Side-chain edits to a minibinder against a Chryseobacterium DUF4625 protein

The starting design was a 63-residue minibinder whose two helices and connecting loop sat against a DUF4625 domain-containing protein from Chryseobacterium. All structures and outcomes here are model predictions, and experiments might show different effects.

Target sequence: MKNFNSISLLTLLIFFISCRSDDHYTRIEITSPVNNQTFTGNTTVEVKAKIYDDGDSIMNEELLITLNNSTDTTPILDFKDTEFCFEYNLSKNFVAEAGKEYKIEIKAKGGHGNWTKKLIIIKCK

Starting binder: SLKDAFPYEGDDNDPRVQLMRQLYQLEDEAQNPGRPRGGTNTPAQQLRILRMLIRRYEDELAQ

A model of the two together, with the target as the first chain:
């Protein structure tokens, strides 16, 4: 038996199987609503996004909706998931009230434990 | 379920926590194939996830 450290040998084999560097980052694409979009009246807003990473797996997926320009910090929607995947499709609804603005924040944690965040603002007249 | 029998809590950046969470996910997918999920993985992708988590565990052992 060769006098290798077993950990070093296994690491070398994994390296040869995967030639990827650790330069990948998670990407978040919010397909609706659009940043600064304006709605009228009380209406249901559909939040749709794609979260993906072509290198390492996504590990955590979060959506937080709060009022913008308000002292009320109570979440309108606070969604969390712990799905290991390379592509995550997010679709959630909330009711936007006339006279209010909303922050829609999507966060995802990638393979190195780093968080990526995307935030948009919408207004409901 | 495996999660109920062997709950594993700890730091989300701990590779052992991540490996256990992946095992929980695989069991849940096998037992609930029709449940809506944000993502789906092919068997090849599942293997890539396991390889990634094993590599991270090895990196932690090397330090």
């Amino acid at each position: 038996m060769k006098n290798f450290n077993s950990i070093s040998l296994l690491t070398l084999l994994i390296f040869f199987i995967s030639c990827r560097s650790d330069d990948h980052y998670t990407r978040i694409e919010i397909t609706s609503p659009v940043n600064n979009q304006t709605f009228t009246g009380n209406t249901t807003v559909e939040v749709k996004a794609k979260i993906y990473d072509d290198g390492d797996s996504i590990m955590n997926e979060e959506l937080l909706i709060t009022l913008n320009n308000s002292t009320d910090t109570t979440p309108i929607l606070d969604f969390k998931d712990t799905e290991f995947c390379f592509e995550y499709n997010l679709s959630k609804n909330f009711v936007a009230e006339a006279g209010k603005e909303y922050k829609i924040e999507i966060k995802a944690k990638g393979g190195h434990g780093n968080w990526t965040k995307k935030l948009i603002i919408i207004k409901c007249k | 379920s495996l999660k109920d029998a062997f709950p594993y809590e700890g730091d989300d950046n701990d590779p052992r926590v991540q490996l256990m969470r992946q095992l929980y996910q695989l069991e849940d997918e096998a037992q609930n194939p029709g449940r809506p999920r944000g993502g789906t993985n092919t068997p090849a992708q599942q293997l890539r996830i396991l390889r990634m988590l094993i590599r991270r565990y090895e990196d932690e052992l090397a330090q």

Both helices met the target loop carrying Phe84 and Phe86, and the second also reached target Gly55 to Ser57 and Gly111. The binder's connecting loop lay along target Glu83 to Asn89. Each step was made on, and compared with, the best design so far, called the incumbent.

Step 1 combined Arg37Ala and Asn41Glu in the binder's loop. Arg37 had grazed target Glu83, while Asn41 had hydrogen-bonded to the Phe84 backbone and rested on Cys85. The predicted effect was much weaker binding. No reliable bound structure emerged, perhaps because both edits made the loop more negative beside an acidic target residue.

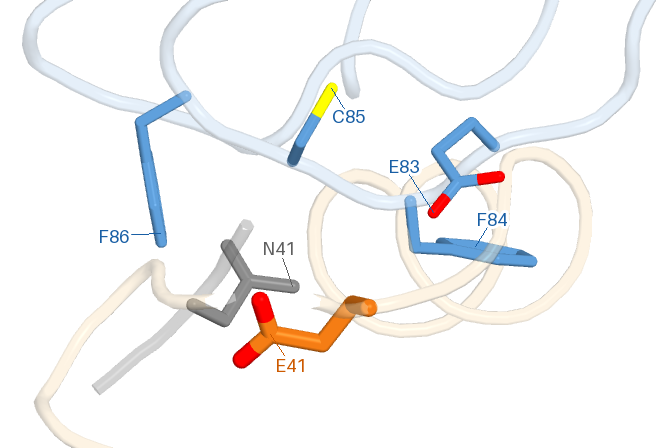
Asn41Glu near target Glu83 to Phe86, with the old side chain gray, the new one orange and target residues blue. Throughout, dashed lines are the polar contacts of just the one model drawn; some don't hold up in repeat predictions, and the text doesn't count them.

Step 2 made Gln18Asn and Gly38Asp. Gln18, in the first helix, had touched target Met59, and Gly38 had shared a backbone hydrogen bond with target Asn89. The bottom line was far poorer predicted binding. The variant could not be placed with confidence; aspartate may have restricted a loop conformation open to glycine, although neither edit was tested alone.

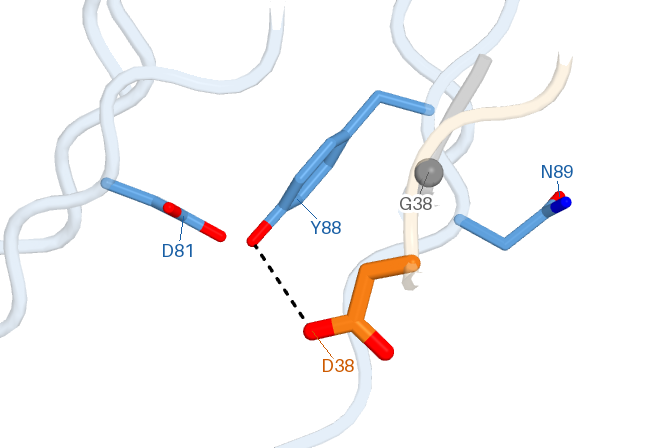
Gly38Asp with target Asp81, Tyr88 and Asn89.

Step 3 made Glu58Pro late in the second helix, where glutamate had contacted target Leu10 and hydrogen-bonded to Thr11. This variant was predicted to bind far less tightly than the incumbent. Its position on the target was uncertain. Proline lacks a backbone amide hydrogen and probably disrupted the helix.

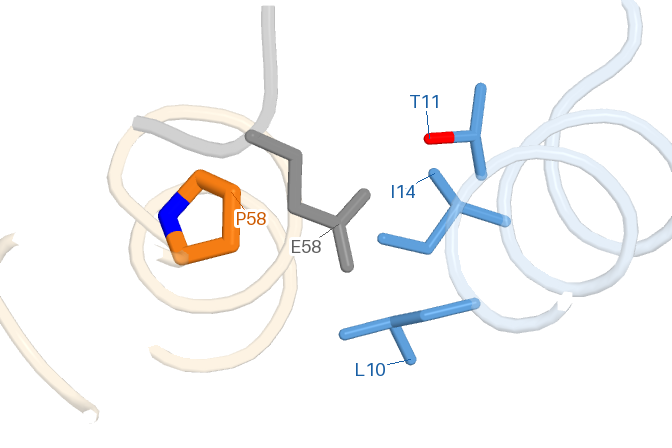
Glu58Pro with target Leu10, Thr11 and Ile14.

Step 4 paired Arg21Thr with Asn41Tyr. Arg21, in the first helix, had hydrogen-bonded to the target Met59 backbone and lain against Thr82 and Phe84; Asn41 had bonded to the Phe84 backbone. The expected effect was a sharp weakening of binding, with no dependable placement. Threonine may have been too short to replace arginine, or tyrosine too bulky for the loop.

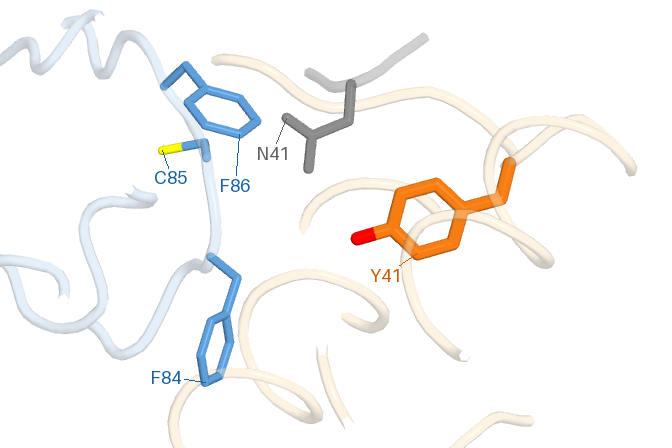
Asn41Tyr with target Phe84, Cys85 and Phe86.

Step 5 made Arg37Gln and Gln45Tyr. Arg37 had brushed target Glu83, and Gln45, in the second helix, had rested on target Phe86. Overall, modelled binding was much poorer. No trustworthy complex was available to distinguish lost positive charge from crowding at Phe86.

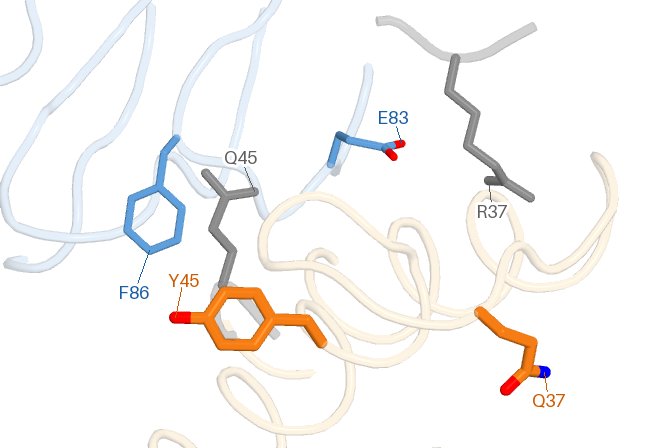
Gln45Tyr and Arg37Gln with target Glu83 and Phe86.

Step 6 made Glu58Met, replacing the glutamate that met target Leu10 and Thr11. The variant was predicted to bind more tightly and became the incumbent. Met58 kept no consistent target contact, so contacts did not explain the gain. Methionine suits helices, and removing a negative charge may have helped against an acidic site.

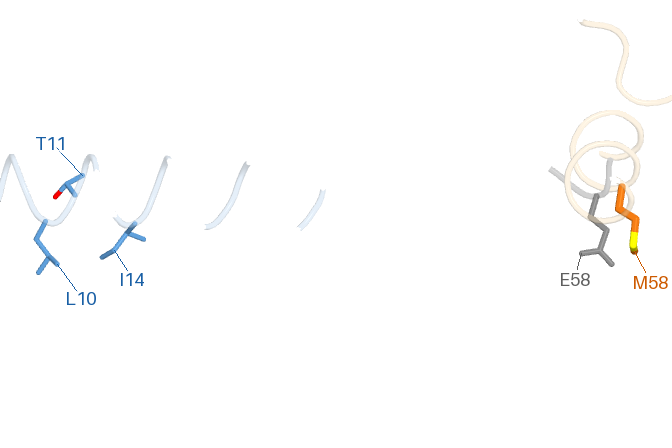
Glu58Met with target Leu10, Thr11 and Ile14.

Step 7 combined Gln25Leu and Ile49Leu, one in each helix. Gln25 had contacted target Glu83 and Phe84 and bonded to the latter's backbone; Ile49 had sat against target Ser57, Phe84 and Phe86. The computed result was far weaker binding, and no convincing bound arrangement appeared. Leucine could not supply glutamine's hydrogen bond, and its branching may have fitted poorly at position 49.

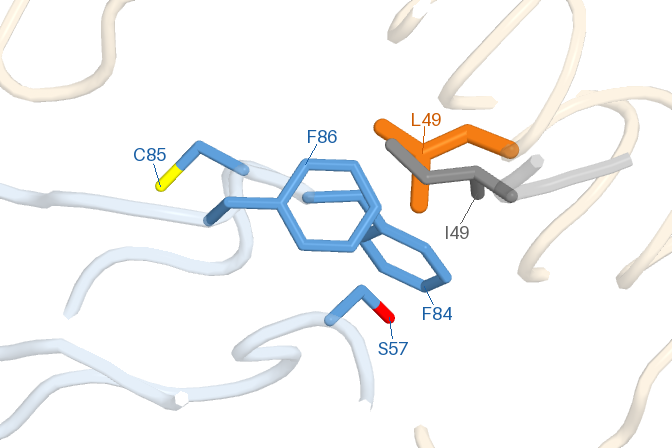
Ile49Leu with target Ser57, Phe84, Cys85 and Phe86.

Step 8 made Gly39Trp, at a loop residue that had only skimmed target Glu83, Cys85, Glu87 and Tyr88. On balance, predicted binding was poorer. Trp39 lay against Glu83, Cys85 and Tyr88, and binder Gly38 formed a backbone hydrogen bond to Asn89. The added contact evidently did not help, possibly because the loop needed glycine's flexibility.

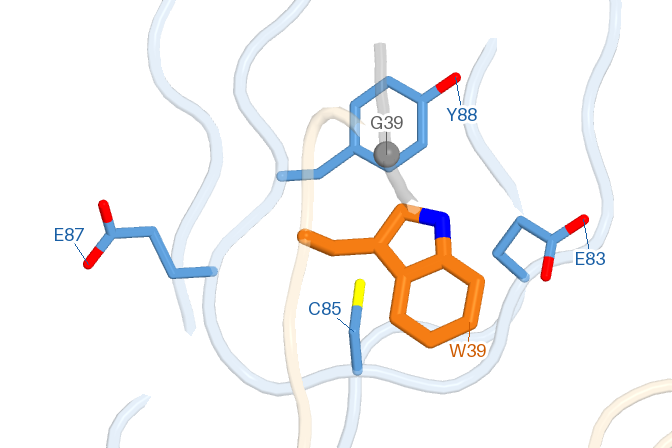
Gly39Trp with target Glu83, Cys85, Glu87 and Tyr88.

Step 9 made Arg37Tyr and Met52Gln. In the incumbent, Arg37 leaned on target Glu83, and Met52, in the second helix, on target Asp56. The variant was expected to bind much less tightly. Its placement was unresolved; losing the positive charge near Glu83 was again plausible, but Gln52 could also have contributed.

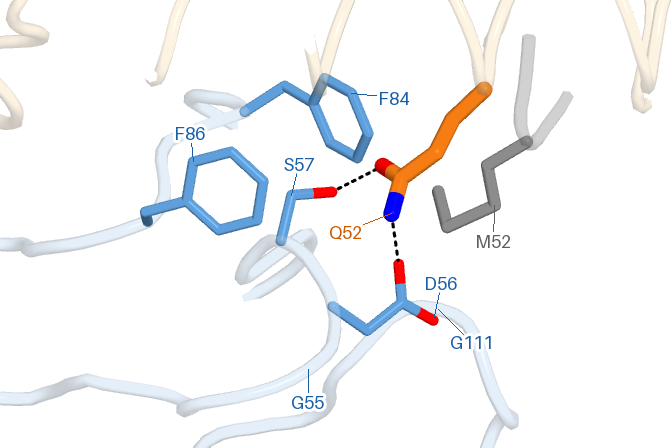
Met52Gln with target Gly55, Asp56, Ser57, Phe84, Phe86 and Gly111.

Step 10 paired Arg21Tyr with Asn41Gln. Arg21 had bonded to the backbones of target Met59 and Thr82, and Asn41 to that of Phe84. The modelled effect was weaker binding. Gln41 kept its hydrogen bond but lost the Cys85 contact, while Tyr21 touched Met59 and Phe84 without arginine's bonds. Binder Asp12 also lost a hydrogen bond to target Asn60 and a salt bridge to Lys109. New contacts from binder Ser1, Leu2 and Asp12 apparently did not offset these polar losses.

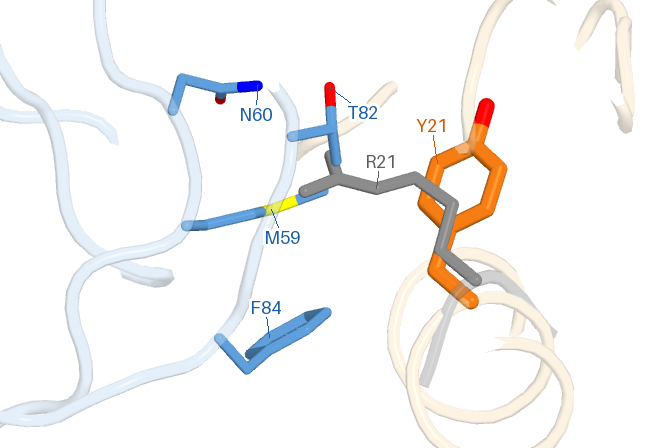
Arg21Tyr with target Met59, Asn60, Thr82 and Phe84.

Step 11 made Gln22Phe and Met52Arg. Gln22, in the first helix, had rested on target Phe84, and Met52 on target Asp56. The net prediction was improved binding, and both edits entered the incumbent. Each new residue kept the same partner, and binder Gln25 gained a hydrogen bond to Glu83. An aromatic ring beside Phe84 and a positive charge beside Asp56 both made chemical sense, but their contributions were not separated.

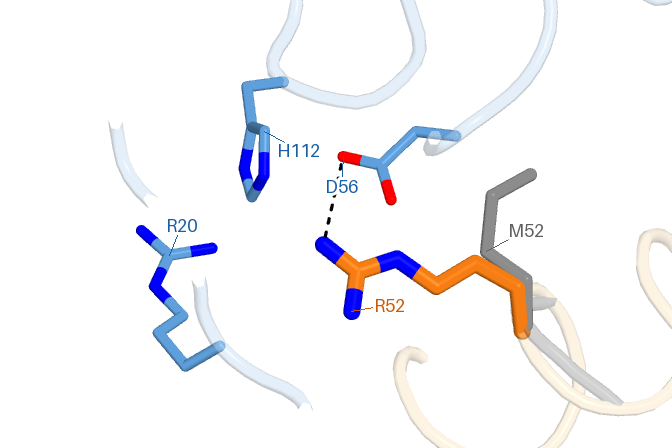
Met52Arg with target Arg20, Asp56 and His112.

Step 12 combined Gln18Val and Arg56Gln. Gln18 had contacted target Met59 and Phe84, whereas Arg56, in the second helix, had scarcely reached target Gly111. The variant was computed to bind more tightly and replaced the incumbent. Val18 touched only Phe84, Gln56 hydrogen-bonded to the Gly111 backbone, and binder Gln25 lost its packing against Glu83. The compact nonpolar contact, the backbone bond or both may have accounted for the gain.

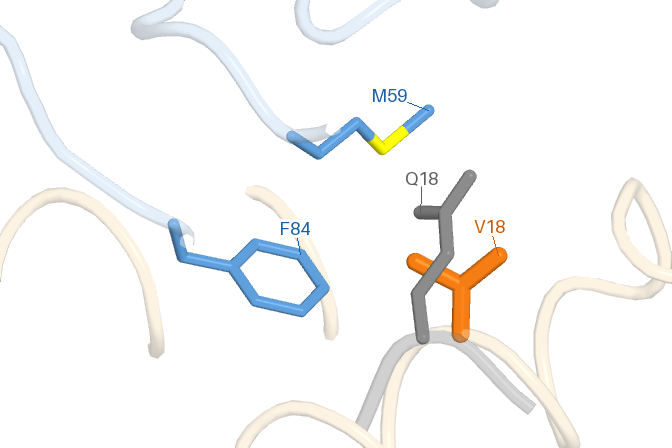
Gln18Val with target Met59 and Phe84.

Step 13 made Val18Leu and Ile49Met. Val18 had touched target Phe84, and Ile49 target Ser57, Phe84 and Phe86. The predicted consequence was much weaker binding. Leu18 additionally reached Met59, and Met49 reached Cys85. Binder Gly38 and Gly39 gained backbone bonds to Glu83, and Arg52 a salt bridge to Asp56. However, hydrogen bonds from binder Gln25 to Glu83, Arg48 to the Asp54 backbone and Arg52 to the Asp56 backbone disappeared, suggesting that the longer side chains shifted the helices.

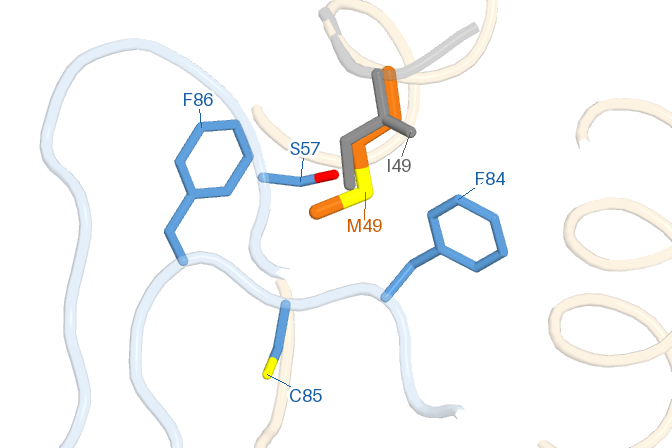
Ile49Met with target Ser57, Phe84, Cys85 and Phe86.

Step 14 paired Phe22Trp with Arg48Ile. Phe22 had lain against target Phe84; Arg48, in the second helix, had covered target Phe86 and bonded to the Asp54 and Gly55 backbones. In sum, predicted binding was poorer. Both ring contacts survived, but isoleucine could not make arginine's bonds. Binder Asn13 and Gln25 also lost bonds to target Lys109 and Glu83, respectively, which new backbone bonds from Gly38 and Gly39 to Glu83 seemingly failed to offset.

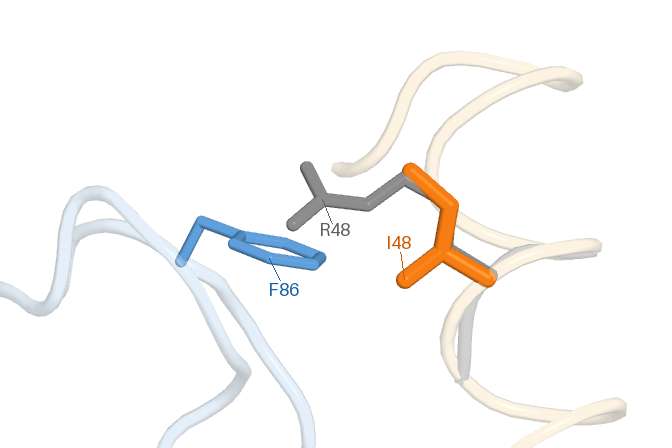
Arg48Ile with target Phe86.

Step 15 made Asn41Gln alone, lengthening the side chain that bonded to the target Phe84 backbone and touched Cys85. The variant was predicted to bind less tightly than the incumbent. Gln41 merely grazed Glu83, Phe84 and Cys85, and binder Gln25 lost its bond to Glu83. Because glutamine had kept the backbone bond in step 10, the extra methylene seemed to impair the fit without always preventing bonding.

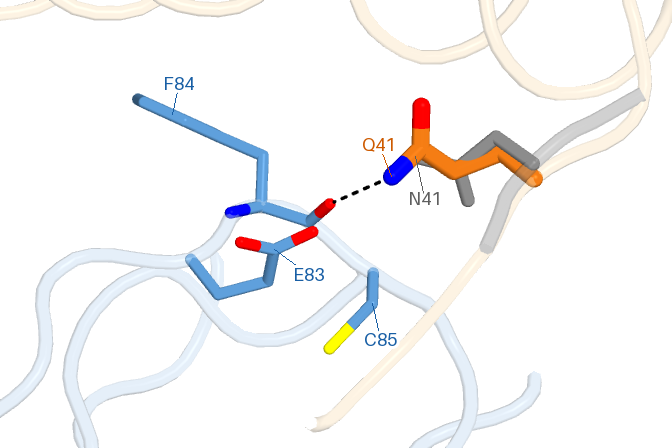
Asn41Gln with target Glu83, Phe84 and Cys85.

Step 16 made Arg37Asp and Gly39Thr. Arg37 had rested on target Glu83, and Gly39 had lightly touched Glu83, Cys85, Glu87 and Tyr88. The expected effect was far weaker binding, with no credible placement. Aspartate may have repelled Glu83, and threonine may have stiffened the loop.

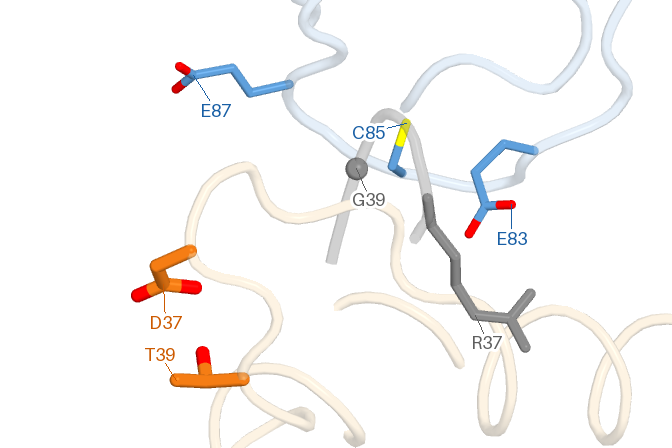
Gly39Thr and Arg37Asp with target Glu83, Cys85 and Glu87.

The best design was the incumbent from step 12, carrying Gln18Val, Gln22Phe, Met52Arg, Arg56Gln and Glu58Met. It had a confidently modelled interface and was predicted to bind far better than the start.

Final binder: SLKDAFPYEGDDNDPRVVLMRFLYQLEDEAQNPGRPRGGTNTPAQQLRILRRLIRQYMDELAQ

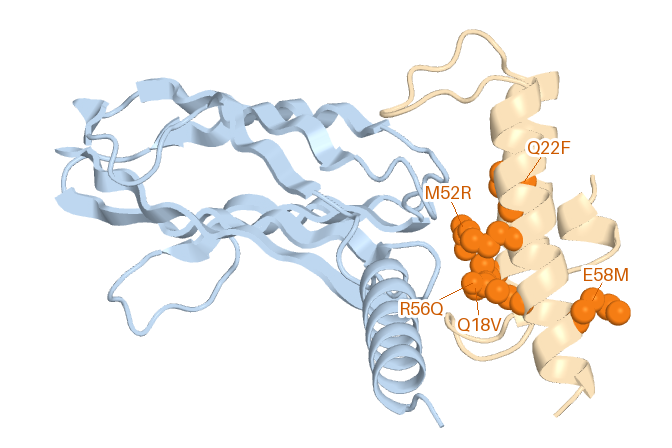
The whole final complex, with the target pale blue, the binder pale orange and side chains that differ from the start as orange spheres.

The predictions favored a close nonpolar fit around target Phe84 and Phe86, bordered by hydrogen bonds, mostly to target backbone. Binder Val18, Phe22, Ile49 and Leu53 covered Phe84, with Arg21 alongside, while Gln45, Arg48 and Ile49 met Phe86. Binder Gln25 and Asn41 supplied amides to the Phe84 backbone, Gly38 paired with Asn89, and Asn13 reached Lys109. The acidic Asp54 to Ser57 loop suited arginines at binder positions 48 and 52, and Gly111 accepted a glutamine at 56. At position 58, helix-compatible methionine was preferred to glutamate or proline.

The predictions disfavored replacing binder Arg37, Gly38, Gly39 or Asn41, adding acids near target Glu83, altering Ile49, and trading backbone hydrogen bonds for nonpolar contact. Of these changes, only Gly39Trp and Asn41Gln were tested singly, so the other preferences remained inferences from paired edits.